The binder, an antibody Fv, covers a helical face of protein YrdA from Spirochaetales, together with the loops beside it. This surface mixes hydrophobic side chains with polar and charged ones.

Target sequence: MIAGYNGTQPTIGRHCYVAPTADIIGDAKLGDGVGIWFHATLRADVNSITIGEQTNIQDNCVLHVTKAQALAVGKRCTIGHGAILHACTIEDDCLIGMGSIVLDGSHIGTQCLVGAGSVVPPNKTYPPHSLIIGSPARAIRQLTEEELLHMKQNTLEYWHFGVDLCEGRQTIG

Starting design: VH: QVQLQESGPGLVKPSETLSLTCTVSGFSVEIGMWHWVRQAPGKGLEWLGVIDGSGIDIYNTPFTSRLTISVDTSKNQFSLKLSSVTAADTAVYYCARFRRRVLDHWGQGTLVTVSS VL: EIVLTQSPDFQSVTPKEKVTITCRASQSVGNRLHWYQQKPDQSPKLLIKHASTLQSGIPSRFSGSGSGTDFTLTINSLEAEDAATYYCQQSKNFLATFGQGTKLEIK

Here is the predicted structure of the unmutated complex.
């Protein structure tokens, strides 16, 4: 369901794929080529959610805000299956691993990988190119060139798949 | 119909930069994935790199220090620059569209000769 | 790094014969293996995609088979216009790796 909240409607860019079972509510701004997959919930009721171009929000993700803090996800990010993002900032070119939790006021720098199942605590900032793992998550090292390449390949795969569905060149059902 | 056409100088001096443009018609460059492939005279096909419509690029390892691929969505084009060329860079250069895991449309190719 | 090795490098063939060209990958590529035909002074042309799917407009005498690491292109009854160089290409990881090519000539 794509619906407004208190007169504010979601804004969806060109070439986006929005799954039929996704819910996008209120002040959610999606850049061009964004993919919102099955059963994802973006609830921008009390503040804004911004999703940069070509970012994919995978199945069963939950994105929410607080009155004090918006949620921002940069360009070309992958938000893995079942991730929970709450009132945080994720810069460009990040991979947020499946089932991870990123809490209020945290700031993930560019080209970071958050390991699957990690819990990023509130108000913590992580420098660019970090491998971020654990509960509570810590930056344990910098990513290698091979890891950065794999993240690029993953983003390209999801973008390509979403564009094909959006343009009707692939179908579900 | 989707068509790709390479253009650029056919002769480049050693140590200079080889610069080519691929013009795409019948398909938006911003929703595709675009490759450069070359073929030295009498040799096989050599993949150079790929770029998508947003500028995400991946290069073949030997070329990472010399190769730049870029997209111009306003002109529906993508481009290649190869710096510090030598005679070994003499080849026919092809642009191609990548879709559904294949290179389904190719330009006709342009010969670039590196010579003094 | 994925390396594709074709066999043979060169084959001189008689019209109407069955021709078989192989491609071996250094690691599994699943079905992400494709075949291209290149005639002299022309760009490559897609023949077979995903190991066995014939591209639209390609004659049915061409077929492909295989999965994983071992793949075969077959021309069931060779015609004179089939004299060309044939390349396999993998796309498992967006790195469009090519085999070294197999040149077919008519006797």
């Amino acid at each position: 369901m794509i619906a407004g909240y208190n007169g504010t409607q979601p804004t969806i860019g060109r070439h986006c794929y929005v799954a039929p079972t996704a819910d996008i509510i209120g002040d959610a701004k999606l850049g061009d080529g964004v993919g919102i997959w099955f059963h994802a919930t973006l609830r921008a009721d009390v503040n804004s959610i911004t999703i940069g171009e070509q970012t994919n929000i995978q199945d069963n993700c939950v994105l929410h805000v607080t009155k004090a803090q918006a949620l921002a996800v940069g360009k070309r990010c992958t938000i893995g299956h079942g991730a929970i993002l709450h009132a945080c900032t994720i810069e460009d070119d990040c991979l947020i691993g499946m089932g991870s939790i990123v809490l209020d006021g945290s700031h993930i720098g560019t080209q970071c990988l958050v390991g699957a199942g990690s819990v990023v605590p509130p108000n913590k900032t992580y420098p660019p190119h970090s491998l971020i793992i654990g509960s509570p998550a810590r930056a344990i090292r910098q990513l290698t060139e091979e890891e950065l390449l794999h993240m690029k390949q993953n983003t390209l795969e999801y973008w390509h798949f979403g564009v094909d569905l959006c343009e009707g060149r692939q179908t579900i059902g | 119909q989707v068509q790709l056409q390479e253009s650029g100088p056919g002769l480049v001096k050693p140590s200079e930069t080889l610069s080519l443009t691929c013009t795409v018609s019948g398909f938006s460059v911003e929703i595709g994935m675009w490759h450069w492939v070359r073929q030295a005279p009498g040799k096989g096909l050599e993949w150079l790199g790929v770029i998508d419509g947003s500028g995400i690029d991946i290069y073949n390892t030997p070329f990472t220090s010399r190769l730049t691929i870029s997209v111009d969505t306003s002109k529906n084009q993508f481009s290649l620059k190869l710096s510090s060329v030598t005679a070994a860079d003499t080849a026919v250069y092809y642009c191609a569209r990548f879709r559904r895991r294949v290179l389904d449309h190719w330009g006709q190719g342009t010969l670039v000769t590196v010579s003094s | 790094e994925i390396v594709l090795t074709q066999s043979p490098d060169f084959q001189s063939v008689t019209p109407k014969e069955k021709v078989t060209i192989t491609c071996r990958a250094s690691q599994s590529v699943g079905n992400r293996l494709h075949w291209y035909q290149q005639k002299p002074d022309q760009s490559p042309k897609l023949l077979i995609k995903h190991a066995s799917t014939l591209q639209s407009g390609i004659p049915s005498r061409f077929s492909g088979s295989g999965s994983g690491t071992d793949f075969t292109l077959t021309i069931n009854s060779l015609e004179a216009e089939d004299a060309a160089t044939y390349y396999c290409q993998q796309s498992k990881n967006f790195l469009a790796t090519f085999g070294q090519g197999t040149k077919l000539e008519i006797k």

Residues are numbered sequentially along each chain, not by an antibody scheme. However plausible they look, all structures and binding effects here are computed, and none is measured. Each variant is built on the incumbent, the best design so far, and compared with it.

## Heavy I58L

With heavy I58L, interaction with the target is predicted to be disfavoured. This CDR-H2 swap keeps the side chain's size and hydrophobicity but moves its branch away from the backbone. Neither design can be placed reliably on the target, so no contact explains the loss. The starting design remains the incumbent.

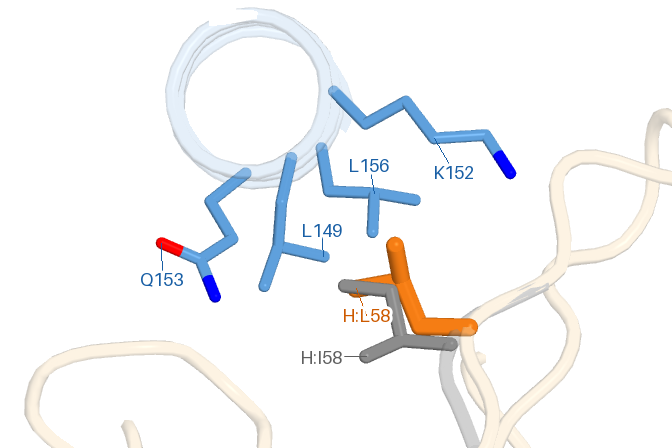
Heavy I58L is shown near target Leu149, Lys152, Gln153 and Leu156, with the old side chain gray, the new one orange and target residues blue. Here and below, any dashes link polar atoms that lie close in one sampled model; only those that persist from model to model count as bonds in the text.

## Light F94Y

The thing to know about light F94Y is that it leaves predicted binding about where it was. The swap adds a hydroxyl to an aromatic ring in CDR-L3. The binding geometry is still too uncertain to say what that group meets, and light Phe94 stays.

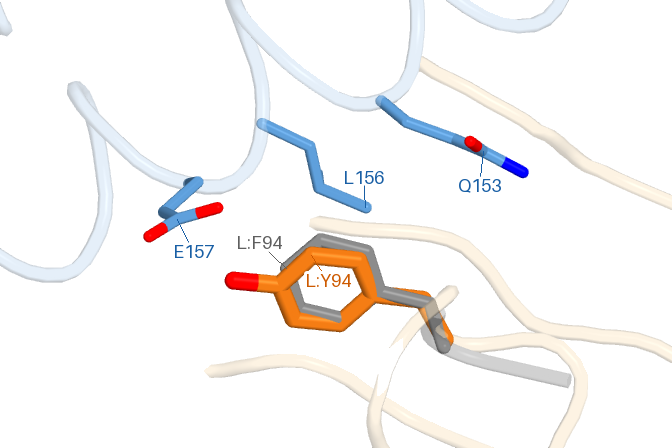
Light F94Y is shown with target Gln153, Leu156 and Glu157.

## Heavy D52N

Once heavy D52N is made, the modelled interaction is greatly strengthened. The complex now has a credible arrangement, in which heavy Asn52 of CDR-H2 hydrogen-bonds to target Gln54 and rests against target Leu156 and Trp159.

Asparagine has nearly the shape of aspartate, but it is neutral and its side chain can donate hydrogen bonds. It probably avoids the cost of burying a charge beside hydrophobic residues, although there is no reliable view of the aspartate for comparison. This variant becomes the incumbent.

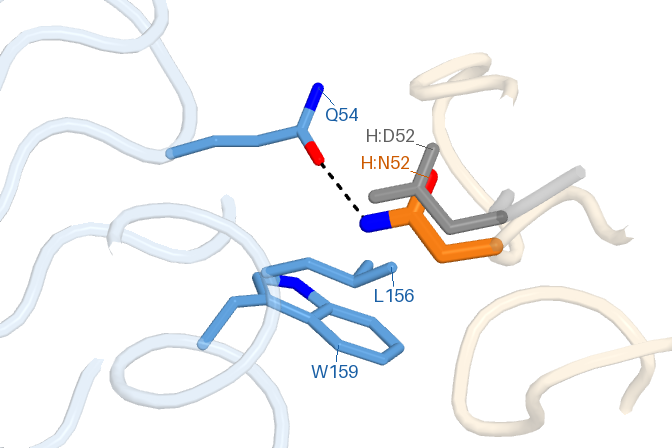
Heavy D52N is shown with target Gln54, Leu156 and Trp159.

## Heavy G32A

Basically, heavy G32A moves predicted binding neither up nor down. Glycine and alanine at this CDR-H1 position both just graze target Trp159. Elsewhere, heavy Ile58 gains contact with target Leu156, and heavy Arg101 with target His160, to no evident benefit. The swap is set aside.

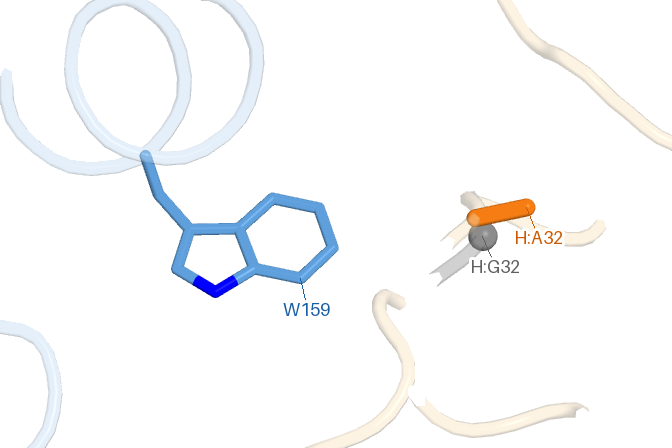
Heavy G32A is shown with target Trp159.

## Heavy I56L

Under the heavy I56L variant, interaction with the target is expected to be favoured. In CDR-H2, heavy Ile56 lies against target Gln54, Arg76, Lys152 and Leu156. Leucine keeps target Arg76 and Lys152 and exchanges the others for target Thr155. Since the side chains are isomers, the gain likely reflects a better fit of shape. Heavy Leu56 is carried forward.

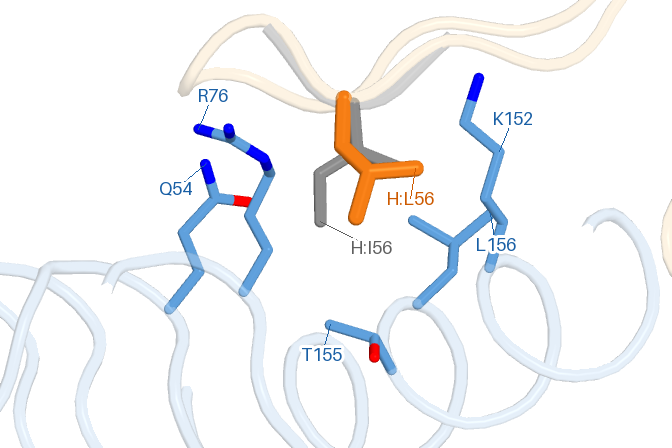
Heavy I56L is shown with target Gln54, Arg76, Lys152, Thr155 and Leu156.

## Heavy S54L and light F94M

The thing to know about heavy S54L with light F94M is that the pair strengthens the predicted interaction. Heavy Leu54, in CDR-H2, keeps serine's packing and backbone hydrogen bond with target Gln54 and also reaches target Asp32. Light Met94 retains phenylalanine's contact with target Glu157 and adds target His160, to which heavy Arg100 gains a backbone hydrogen bond.

The larger leucine and the flexible methionine may each cover the surface better, but their contributions cannot be separated. Both join the incumbent.

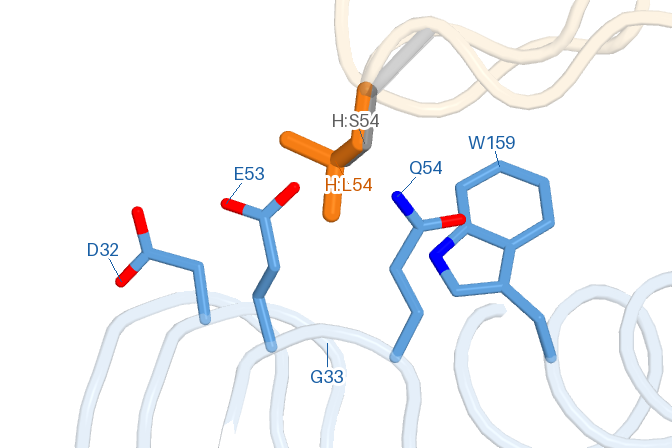
Heavy S54L is shown with target Asp32, Gly33, Glu53, Gln54 and Trp159.

## Heavy L54T

Once heavy L54T is made, the computed interaction is undermined. Threonine still touches target Gln54 and hydrogen-bonds to it, but leucine's contact with target Asp32 disappears. This suggests that reaching across the target's loops is worth more here than offering a hydroxyl. Heavy Leu54 is retained.

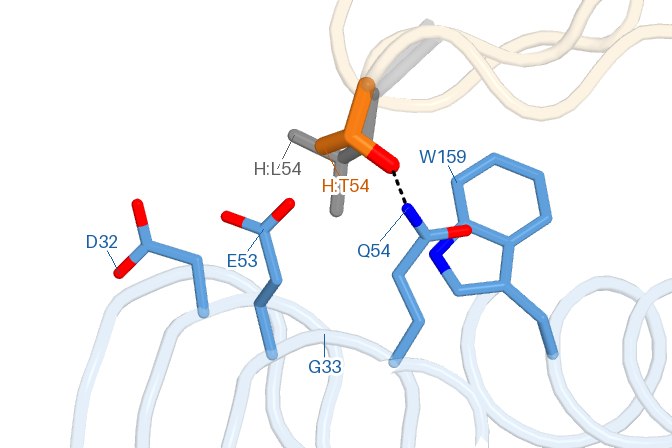
Heavy L54T is shown with target Asp32, Gly33, Glu53, Gln54 and Trp159.

## Heavy D57G

In effect, heavy D57G leaves predicted binding level. Heavy Asp57, in CDR-H2, holds target Lys152 through a salt bridge and a backbone hydrogen bond. Glycine keeps only the backbone bond, while heavy Leu56 gains contact with the same lysine. The salt bridge seems to add little, as is common where water competes for the charges. The incumbent stands.

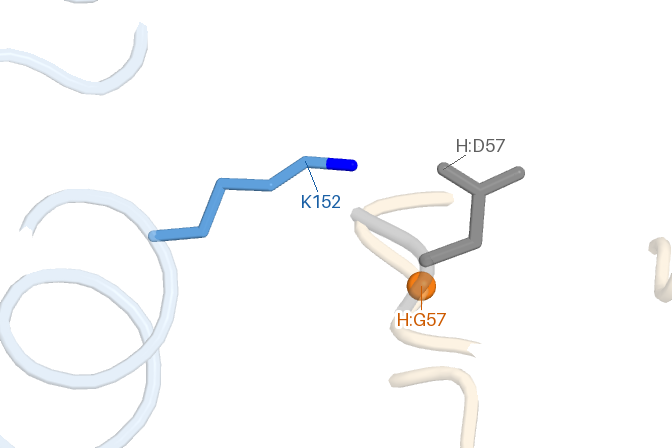
Heavy D57G is shown with target Lys152.

## Heavy F27P and heavy L56I

With heavy F27P and heavy L56I together, the modelled interaction is essentially unaffected. In CDR-H1, proline gives up phenylalanine's contact with target Arg169, and heavy Glu30 loses target His15. Heavy Ile56 keeps target Arg76 and Leu156 but trades target Thr155 for Gln54 and Lys152.

Returning to isoleucine might be expected to cost something, given the earlier single swap. Proline, or a new contact between heavy Phe98 and target His160, could compensate, but the contacts do not settle this. Neither swap is kept.

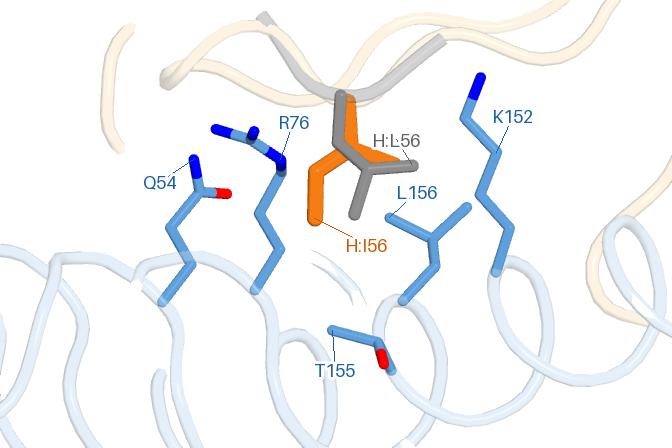
Heavy L56I is shown with target Gln54, Arg76, Lys152, Thr155 and Leu156.

## Heavy R100T

The thing to know about heavy R100T is that it hardly alters predicted binding. Heavy Arg100, in CDR-H3, makes a backbone hydrogen bond to target His160 and also bonds to the backbone of target Arg169. The shorter threonine loses both and only brushes the histidine, so these bonds appear dispensable. The incumbent keeps its arginine.

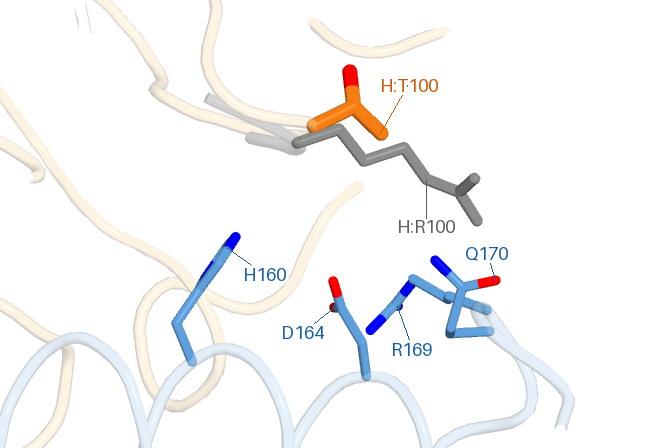
Heavy R100T is shown with target His160, Asp164, Arg169 and Gln170.

## Heavy R100Q and light N93S

Once heavy R100Q and light N93S are made, the computed interaction is preserved much as in the incumbent. Glutamine keeps the bond to the backbone of target Arg169 without needing a charge, but loses the one to target His160. In CDR-L3, serine turns asparagine's glancing contact with target Gln153 into a hydrogen bond.

Heavy Ile31 also gains a backbone hydrogen bond to target Arg169, and light Met94 shifts from target His160 to Leu156. These changes may cancel or may each matter little. The pair is not adopted.

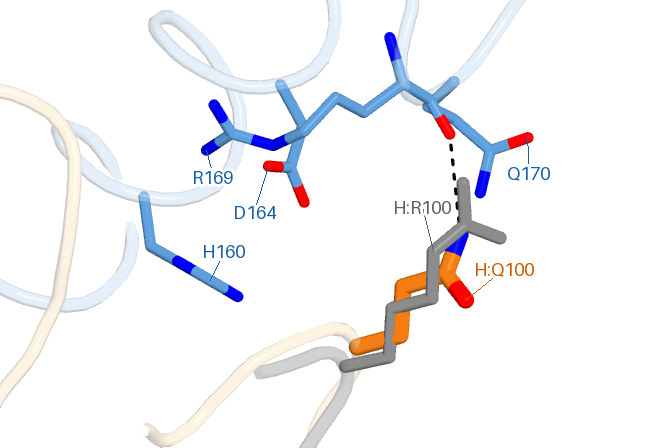
Heavy R100Q is shown with target His160, Asp164, Arg169 and Gln170.

## Heavy V29I

Basically, heavy V29I pushes expected binding in neither direction. Neither side chain at this CDR-H1 position makes lasting contact with the target, so the extra carbon presumably has nothing to add. Heavy Glu30 loses its contact with target His15 without apparent cost. Heavy Val29 stays.

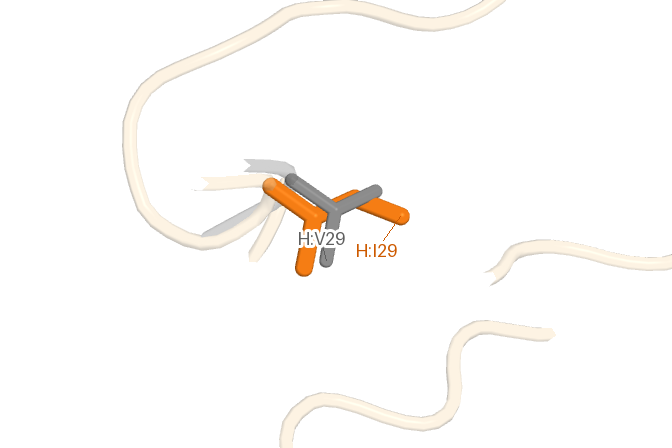
Heavy V29I is shown with no target residue near enough to draw.

## Light L95K

Under the light L95K variant, interaction with the target is predicted to be largely unchanged. Leucine in this CDR-L3 position skims target Gln153, and lysine skims both that residue and target Leu149. Such a peripheral site can probably leave a charge in water.

Elsewhere, light Arg32 forms a salt bridge with target Glu157, heavy Phe98 and Arg101 engage target His160, and heavy Phe27 releases target Arg169. The rearrangement brings no net advantage, and the swap is dropped.

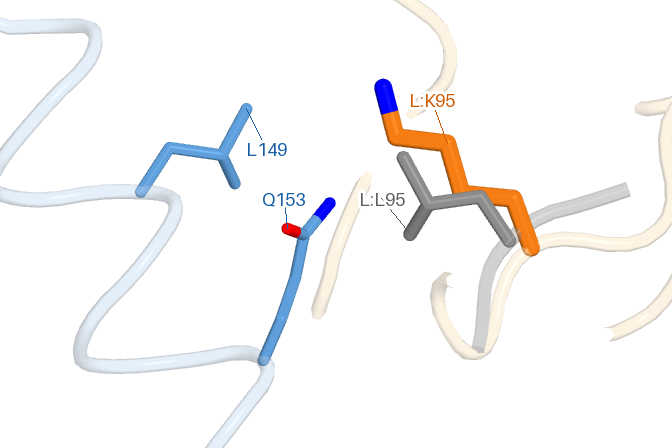
Light L95K is shown with target Leu149 and Gln153.

## Heavy N52W

The thing to know about heavy N52W is that it severely weakens the modelled interaction. Tryptophan lies against target Gln54, Arg76, Leu156 and Trp159, but lacks asparagine's hydrogen bond to target Gln54. Its neighbours suffer too: heavy Leu54 loses its backbone bond to that glutamine, and heavy Leu56 loses target Thr155 and Leu156.

The bulky ring probably crowds CDR-H2 out of position, and a new contact between light Met94 and target Leu156 does not make up for it. Heavy Asn52 remains.

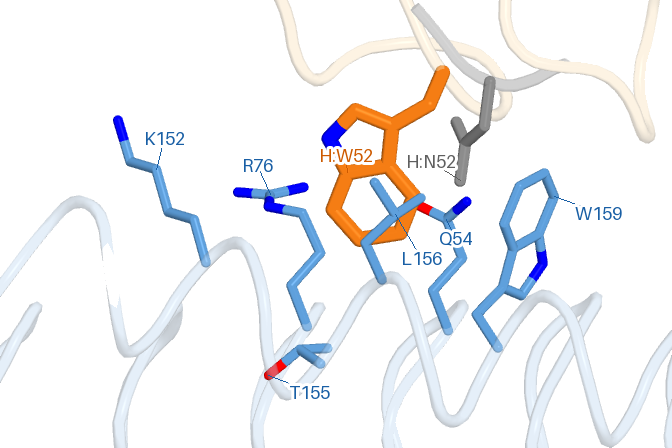
Heavy N52W is shown with target Gln54, Arg76, Lys152, Thr155, Leu156 and Trp159.

## Heavy D57A

In effect, heavy D57A holds predicted binding steady. Like glycine, alanine loses the salt bridge to target Lys152 and keeps the backbone hydrogen bond, again suggesting that the charge is optional. Heavy Ile31 gains a backbone bond to target Arg169, and heavy Arg101 settles against target Glu157. The incumbent is unchanged.

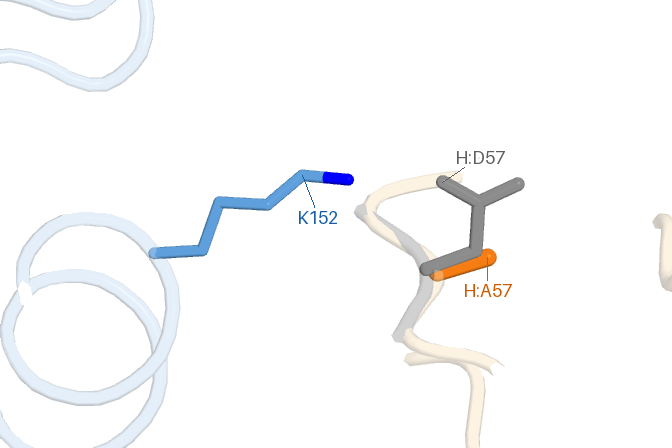
Heavy D57A is shown with target Lys152.

## What this target wants

The best design overall carries heavy D52N, S54L and I56L with light F94M. It is predicted to bind far better than the start, through a confidently modelled interface.

Final design: VH: QVQLQESGPGLVKPSETLSLTCTVSGFSVEIGMWHWVRQAPGKGLEWLGVINGLGLDIYNTPFTSRLTISVDTSKNQFSLKLSSVTAADTAVYYCARFRRRVLDHWGQGTLVTVSS VL: EIVLTQSPDFQSVTPKEKVTITCRASQSVGNRLHWYQQKPDQSPKLLIKHASTLQSGIPSRFSGSGSGTDFTLTINSLEAEDAATYYCQQSKNMLATFGQGTKLEIK

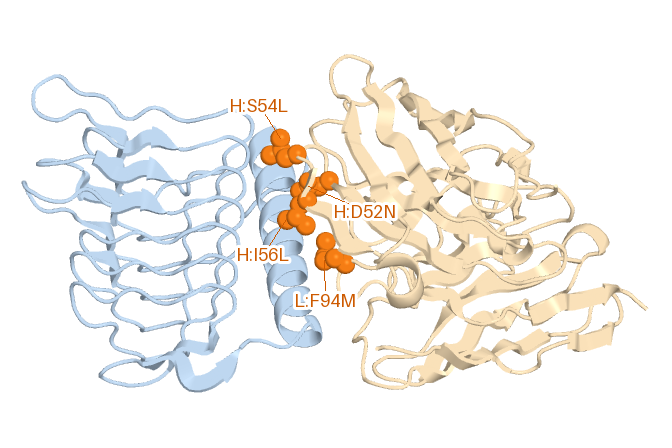
The final complex is shown with the target pale blue, the binder pale orange and the side chains that differ from the start as orange spheres.

The predictions favour a close fit of CDR-H2 around target Gln54, Leu156 and Trp159. At heavy position 52 they prefer a compact, neutral hydrogen-bonding side chain, with asparagine far ahead of charged aspartate or bulky tryptophan. Heavy position 54 does better with leucine than with short, polar threonine. Leucine also beats isoleucine at heavy position 56 when swapped alone, but the same swap is unfavourable at heavy position 58 in the poorly defined starting complex. Light Met94, against target Glu157 and His160, is reasonable to keep, though its own contribution is untested.

Heavy positions 29, 32, 57 and 100 and light positions 93 and 95 tolerate the swaps tried, and extra polar contacts do not reliably improve predicted binding. Above all, the predictions favour keeping negative charge and bulk away from heavy position 52 and preserving the hydrogen bonds to target Gln54.